Side-chain changes in a minibinder designed against a Vibrionales lipoprotein

The target was a lipoprotein from Vibrionales, or possibly one domain of it, with this sequence: MIFTPSSQPVEHGPALCDALKDFLIANKSTFQDKLIPDLSYIDDMAHNVNGIEIQSVNHLAENRYQIEYSYDWELFLGCSDINQSGTGHDHIRFTLDPEGQINMEYLFPDELDTSDEL

The site comprised a mostly looped stretch from Lys34 to Asp44, neighbouring strands bearing Tyr69, Asp90 and His91, and an acidic tail from Glu105 to Leu118. The starting design was a helical minibinder of 91 residues.

All structures and binding outcomes described here were computed rather than measured. Each step altered the baseline, meaning the best design up to that point, which began as: SIYEIMRNLRIIRLIKGKIKYYLWKLYQYQGDDLEFYYDLLKKVQDLYKEALEHYKNVKNEKLKEMYAKSLVRAAKLIAMIEEKIREVKAQ

This is the structural model for those sequences.
């Protein structure tokens, strides 16, 4: 995805973070599924609701930034009317190229096979 | 009892989910910040200790085997994280 800055050349730093955050929020449907882990670490019945919520974007160094985000989950306990809910928190880093390309620093979860664990 | 068996099966599934999550974090992170790897290592070591306590206390042979599998998986993940730490330090 391509971020279009208000000025050229791009001047990296904290001042760009608000614009990057607004852009990422507007485009979160294109990447948010890759940022939500398998929720079985909470419970087998847990599922994400509403994708992710971007909390902040911070400048780290040079063209490198960090997204702090959360993801809400709900679980339904089978034979019970009890619904439980909660929020996971995580972060991911990205680089911003001179052309405005945002490059997330992650491996695609779809390439992970559970058999690779052992 | 059936209650005790179901309780341990829930714990085993939760341990498995956490191992998958920590493995995913290890593969997702492509940086060389040692603090990240040491923090992750601590989390998996704590999970290993938890699984070991359950392994020691459970009497049912099938449940004990399942906890042993959890220990093997956790130990393997610990070794993977330690190898990554060595690779980063060699840079």
């Amino acid at each position: 995805m391509i971020f279009t800055p208000s000025s050229q050349p791009v001047e990296h730093g904290p001042a760009l973070c608000d614009a990057l955050k607004d852009f990422l929020i507007a485009n979160k449907s294109t990447f948010q599924d890759k940022l939500i882990p398998d929720l079985s670490y909470i419970d087998d019945m847990a599922h994400n609701v509403n994708g992710i919520e971007i909390q902040s974007v911070n400048h780290l160094a040079e063209n490198r930034y960090q997204i702090e985000y959360s993801y809400d989950w709900e679980l339904f306990l089978g034979c019970s009317d009890i619904n439980q809910s909660g929020t996971g928190h995580d972060h991911i880093r990205f680089t911003l190229d001179p052309e405005g390309q945002i490059n997330m620093e992650y491996l695609f979860p779809d390439e992970l096979d559970t058999s690779d664990e052992l | 009892s059936i209650y005790e068996i179901m309780r341990n099966l829930r714990i085993i599934r939760l341990i498995k989910g956490k191992i998958k999550y920590y493995l995913w974090k290890l593969y997702q992170y492509q940086g060389d910040d040692l603090e990240f790897y040491y923090d992750l290592l601590k989390k998996v070591q704590d999970l290993y200790k938890e699984a070991l306590e359950h392994y020691k206390n459970v009497k049912n042979e099938k449940l004990k085997e399942m906890y042993a599998k959890s220990l093997v998986r956790a130990a393997k993940l610990i070794a993977m994280i330690e190898e990554k730490i060595r690779e980063v330090k060699a840079q």

1. Q30I/R73Y changed binder Gln30, a loop residue grazing target Glu105, Tyr106 and Leu107, and binder Arg73, which lay in helix 3 without a stable contact. With this pair, predicted affinity stayed about level, and the baseline was retained. The variant could not be placed reliably, so its contacts were unknown.

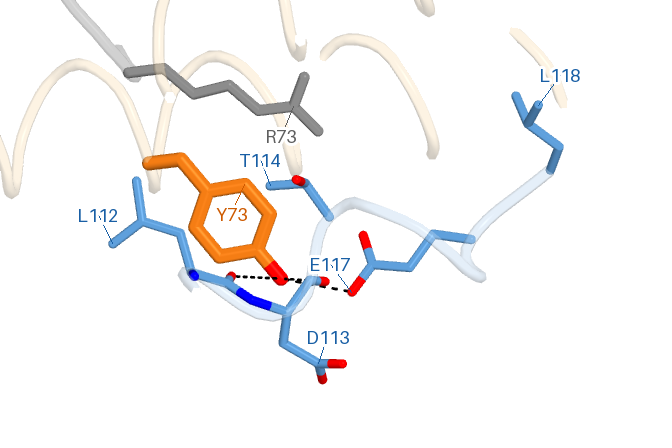
R73Y is shown with the old side chain in gray, the new in orange, and target Leu112, Asp113, Thr114, Glu117 and Leu118 in blue. Throughout, dashed lines are the polar contacts of just the one model drawn; some don't hold up in repeat predictions, and the text doesn't count them.

2. K20H/R73E replaced binder Arg73 together with Lys20 of helix 1, which formed a salt bridge with target Asp38. Introduced into the baseline, the pair produced a predicted loss in binding and was dropped. No dependable pose emerged. Removing positive charges and adding a carboxylate plausibly suited this acidic site poorly, although the changes were not separated.

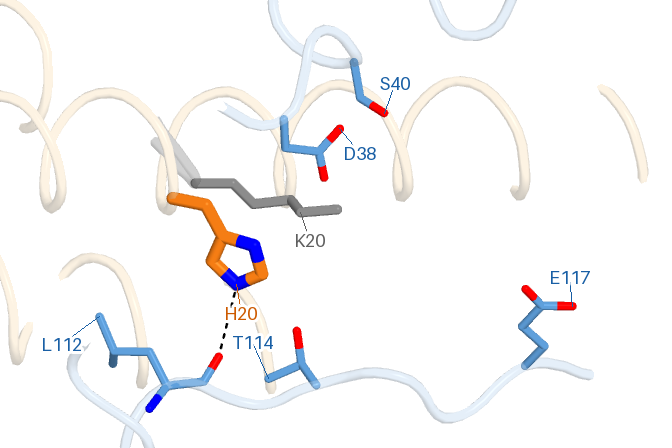
K20H is shown near target Asp38, Ser40 and Thr114.

3. Q28A shortened binder Gln28, at the end of helix 1, which lightly touched target Ile92, Tyr106 and Leu107. Modelled binding deteriorated relative to the baseline, which was kept. The variant's placement was uncertain, but the loss suggested that a longer, polar side chain was useful here.

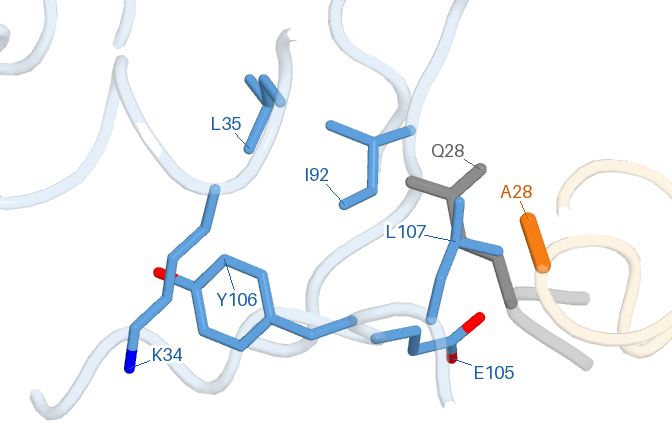
Q28A is shown among target Leu35, Ile92, Tyr106 and Leu107.

4. E4I made binder Glu4, early in helix 1 and without a lasting target contact, hydrophobic. With it, the binder was predicted to grip about as well, and the change was not adopted. Isoleucine also found no partner, consistent with a position outside the interface.

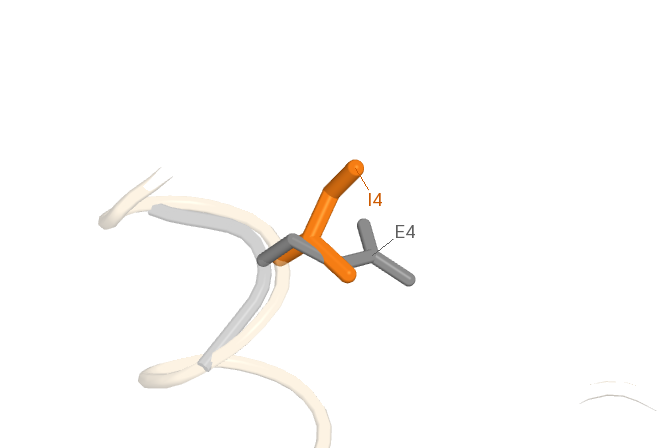
E4I is shown with the old binder superimposed on the new pose and no target residue near enough to draw.

5. Y21F/Y27T changed two tyrosines in binder helix 1: Tyr21 rested against target Pro37 and Tyr41, and Tyr27 against target Leu107. Given both changes, affinity was expected to decrease, and the baseline stood. No trustworthy complex was obtained. The missing hydroxyl at position 21 or the missing ring at position 27 could have been responsible.

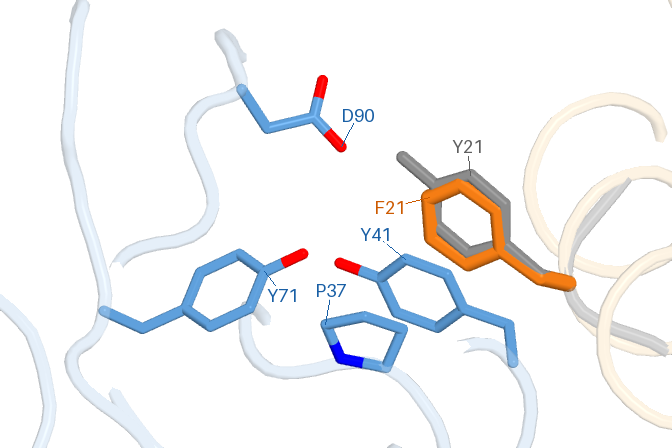
Y21F is shown near target Pro37 and Tyr41, with the variant superimposed on the earlier pose.

6. Y21F alone removed the hydroxyl from the binder ring lying against target Pro37 and Tyr41. Placed in the baseline, it produced a predicted gain in binding and was carried forward. Phenylalanine kept both contacts, and binder Lys25 gained a hydrogen bond to the backbone of target His89. The less polar ring may have settled better in this background. The result also implicated Y27T in the preceding loss.

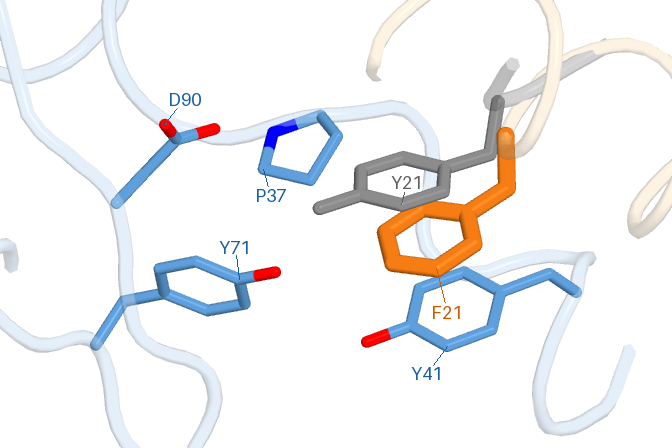
Y21F is shown with target Pro37, Tyr41, Tyr71 and Asp90.

7. G17M added a long side chain at binder Gly17, where helix 1 skimmed target Ser40 and Tyr41. Computed binding fell below that of the baseline, and glycine was retained. The pose was unresolved, but methionine may have been too bulky for so close an approach.

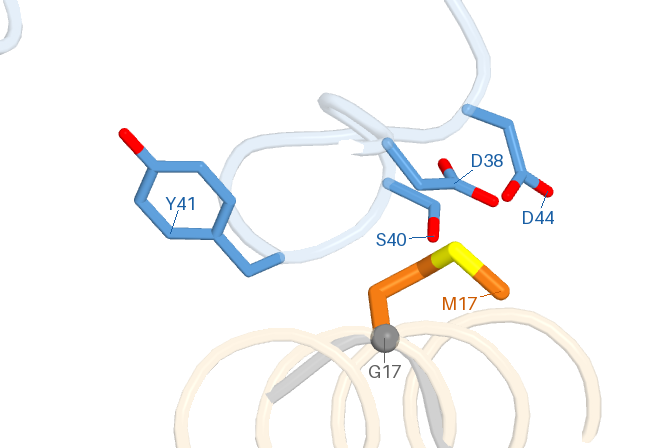
G17M is shown on the earlier design's pose, near target Asp38, Ser40, Tyr41 and Asp44.

8. Q28K/K76F changed binder Gln28, now brushing target Asp90, His91 and Leu107, and binder Lys76 in helix 3, which grazed target Leu112. The modelled grip was about the same, so neither change was kept. Lys28 formed a salt bridge with target Asp90 and hydrogen bonds to target Tyr69 and the His91 backbone, while binder Phe76 had no stable partner. Losses elsewhere may have offset these bonds: binder Leu23 left target Pro109, and binder Trp24 left target Leu35 and Asp90.

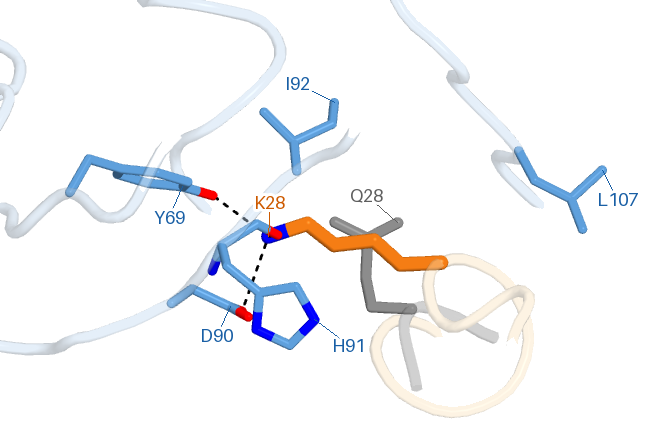
Q28K is shown with target Tyr69, Asp90 and His91.

9. R13N/F21Y changed binder Arg13 in helix 1, salt-bridged to target Asp44, and binder Phe21, seated against target Pro37 and Tyr41. With both, predicted affinity decreased, and the pair was discarded. Asn13 made only a hydrogen bond to target Asp44. Tyr21 kept the ring contacts, but binder Lys25 lost its bond to target His89. Both the lost charge and the reversal of step 6 may have contributed.

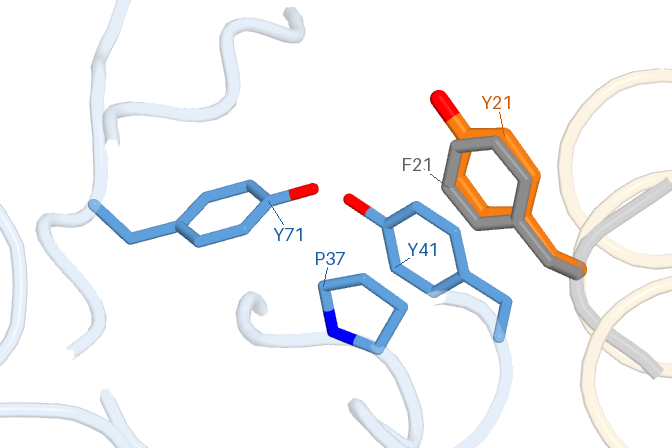
F21Y is shown with target Pro37, Tyr41 and Tyr71.

10. K18N/R73I replaced binder Lys18 in helix 1, which leaned on target Tyr41, and binder Arg73, now loosely touching target Leu112, Asp113, Thr114 and Asp116. Introduced into the baseline, the pair produced a large predicted loss and was rejected. No reliable pose resulted. Reduced packing and weaker attraction to the acidic tail were both plausible causes.

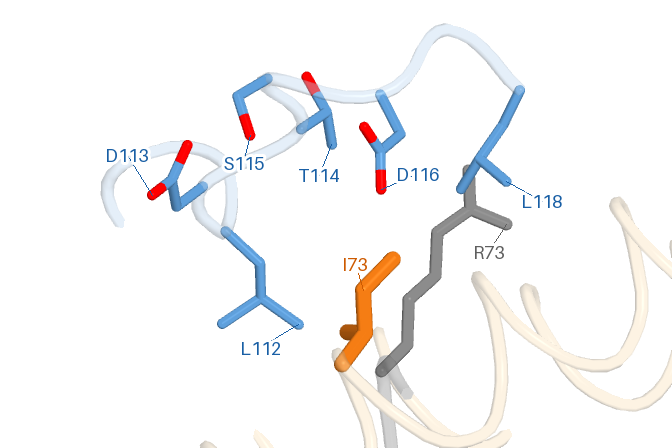
R73I is shown near target Leu112, Asp113, Thr114 and Asp116.

11. F21I put a branched aliphatic side chain in place of the binder ring contacting target Pro37 and Tyr41. Modelled binding deteriorated sharply, and phenylalanine stayed. The variant had no well-defined placement. Hydrophobicity alone was apparently insufficient, since a flat aromatic face can stack against proline and tyrosine as isoleucine cannot.

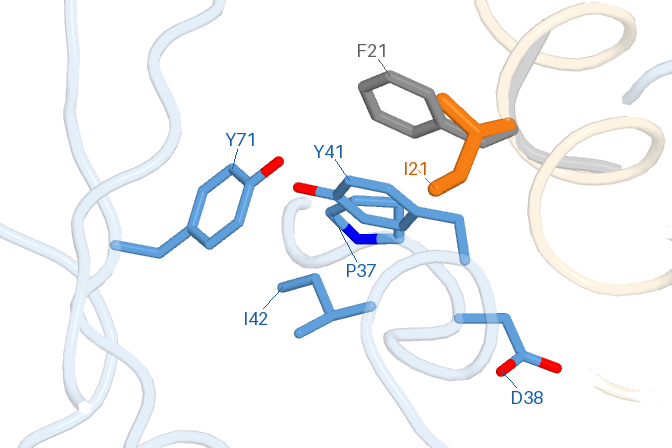
F21I is shown on the earlier design's pose, with target Pro37, Tyr41, Ile42 and Tyr71.

12. R10K/S70N changed binder Arg10 in helix 1, in marginal contact with target Asp43, and binder Ser70 in helix 3, which had no steady partner. This binder was predicted to grip better and became the baseline. Neither new residue made a stable contact, but binder Lys16 and Lys20 now lay against target Thr114, and binder Arg73 hydrogen-bonded to the backbone of target Leu112. The benefit seemed indirect and could not be assigned to either change.

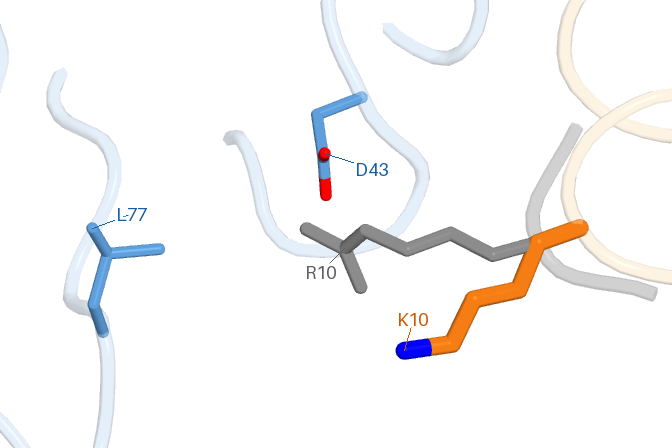
R10K is shown with target Asp43 and Leu77.

13. K25Q/R73K altered helices 1 and 3. Binder Lys25 bonded to the target His89 backbone and formed a salt bridge with target Asp90. Binder Arg73 held the target's tail through backbone hydrogen bonds at Leu112 and Asp113, packing at Thr114 and a salt bridge at Asp116. With the pair, expected affinity dropped steeply, and the baseline was kept. The pose was indeterminate. Glutamine lacks lysine's charge, and lysine lacks arginine's spread of hydrogen-bond donors, so either change could have been costly.

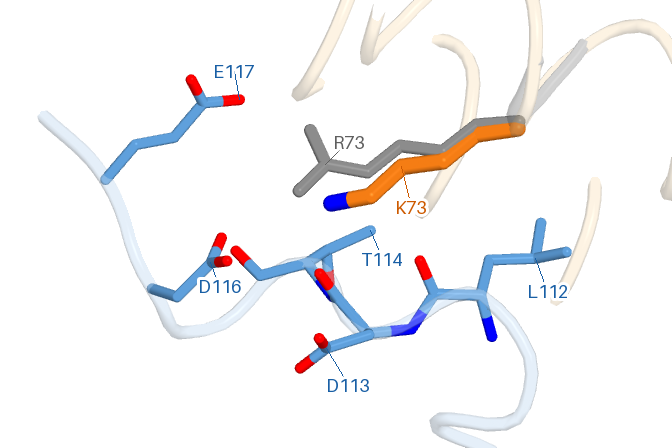
R73K is shown on the earlier design's pose, with target Leu112, Asp113, Thr114 and Asp116.

14. K16R changed binder Lys16 in helix 1, which lay against target Thr114 and bonded to its backbone. In the baseline, it produced no net change in predicted binding and was not retained. Arginine bonded instead to the backbone of target Ser115 and Leu118. The binder gained packing with target Phe108 and Leu118 but lost contacts with Pro109, Glu111 and Thr114, suggesting an even trade along the target's tail.

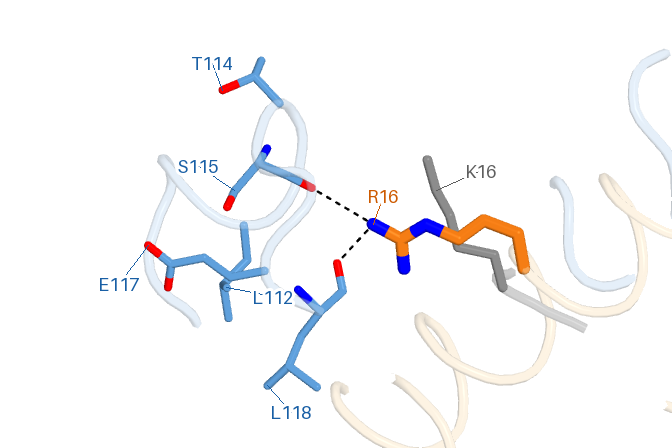
K16R is shown with target Thr114, Ser115 and Leu118.

15. Q28R/Q45E changed binder Gln28, which touched target Asp90 and bonded through its own backbone to target His91, and binder Gln45, which lay in helix 2 without a stable contact. Computed binding improved, and this variant became the baseline. Arg28 kept the backbone bond and added hydrogen bonds to target Tyr69 and the His91 backbone, while binder Lys10 gained a salt bridge to target Asp44. Binder Glu45 remained unengaged. Arginine's reach offered a plausible explanation, although it was not tested alone.

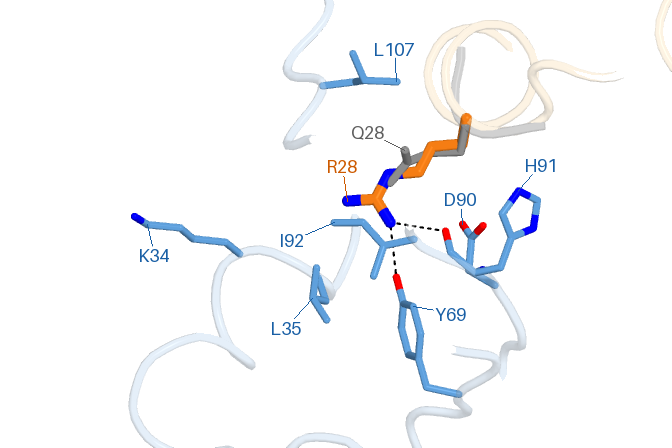
Q28R is shown with target Tyr69, Asp90, His91 and Ile92.

16. K16R/F21Y changed binder Lys16, bonded to target Thr114, and binder Phe21, set against target Pro37 and Tyr41. The predicted grip was about the same, and the baseline stood. Tyr21 kept its packing, whereas Arg16 only grazed target Glu111 and Asp113. Elsewhere, contacts gained with target Arg93, Phe108 and Leu112 may have balanced those lost with target Leu107, Glu111 and Thr114. Phenylalanine's advantage over tyrosine therefore appeared to depend on context.

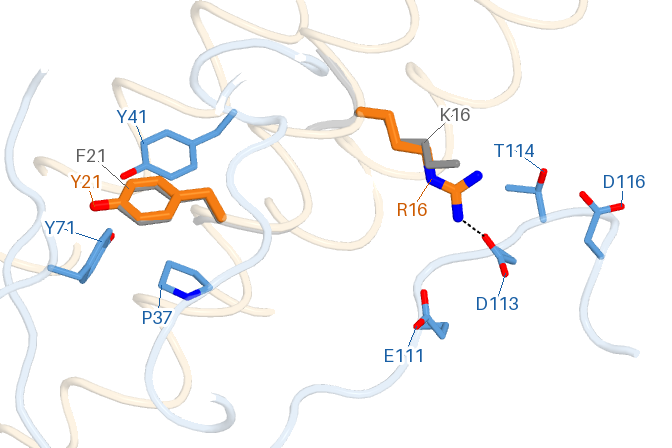
K16R/F21Y is shown with target Pro37, Tyr41, Glu111, Asp113 and Thr114.

17. A79G removed the methyl group of binder Ala79, in helix 3 and without a persistent target contact. Affinity was expected to stay put, and alanine was kept. Glycine made no stable contact either, and its tendency to loosen helices had no evident cost.

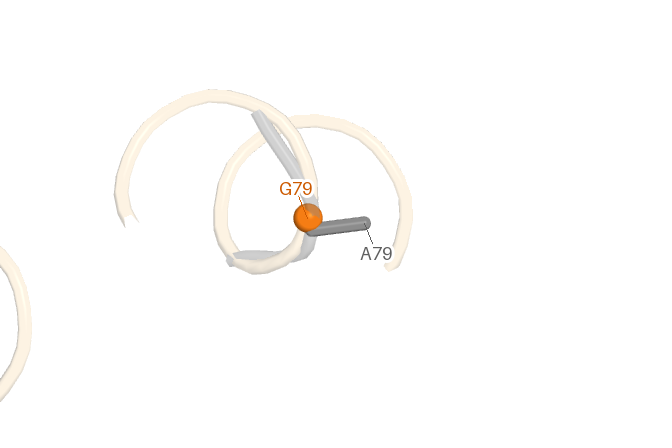
A79G is shown with no target residue near enough to draw.

The best design came from step 15 and carried R10K/Y21F/Q28R/Q45E/S70N. It had a confidently modelled interface and was predicted to bind far better than the start. Its sequence was: SIYEIMRNLKIIRLIKGKIKFYLWKLYRYQGDDLEFYYDLLKKVEDLYKEALEHYKNVKNEKLKEMYAKNLVRAAKLIAMIEEKIREVKAQ

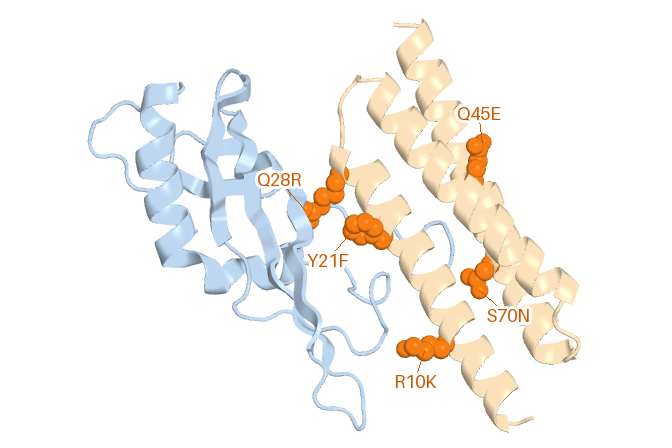
The final complex is shown with the target in pale blue, the binder in pale orange, and side chains differing from the start as orange spheres.

Overall, the predictions favored a hydrophobic patch on helix 1 flanked by positive charges. Binder position 21 called for an aromatic ring against target Pro37 and Tyr41, with phenylalanine the safer choice. Binder Trp24 covered target Leu35 to Pro37, and binder Tyr27 covered target Leu107 and Pro109. Binder Leu14 and Lys18 also met target Tyr41, while position 17 appeared best left small.

Around this patch, the models favored long basic side chains: binder Lys10 and Arg13 at target Asp44, Lys20 at target Asp38, and Lys25 at target Asp90. Arginine suited places offering several hydrogen-bond partners, with binder Arg28 reaching the target's strands and binder Arg73 its acidic tail. The predictions argued against losing the rings at positions 21 and 27, adding bulk at 17, truncating 28, or removing positive charge from the binding face, whereas the changes at peripheral positions 4 and 79 made little difference.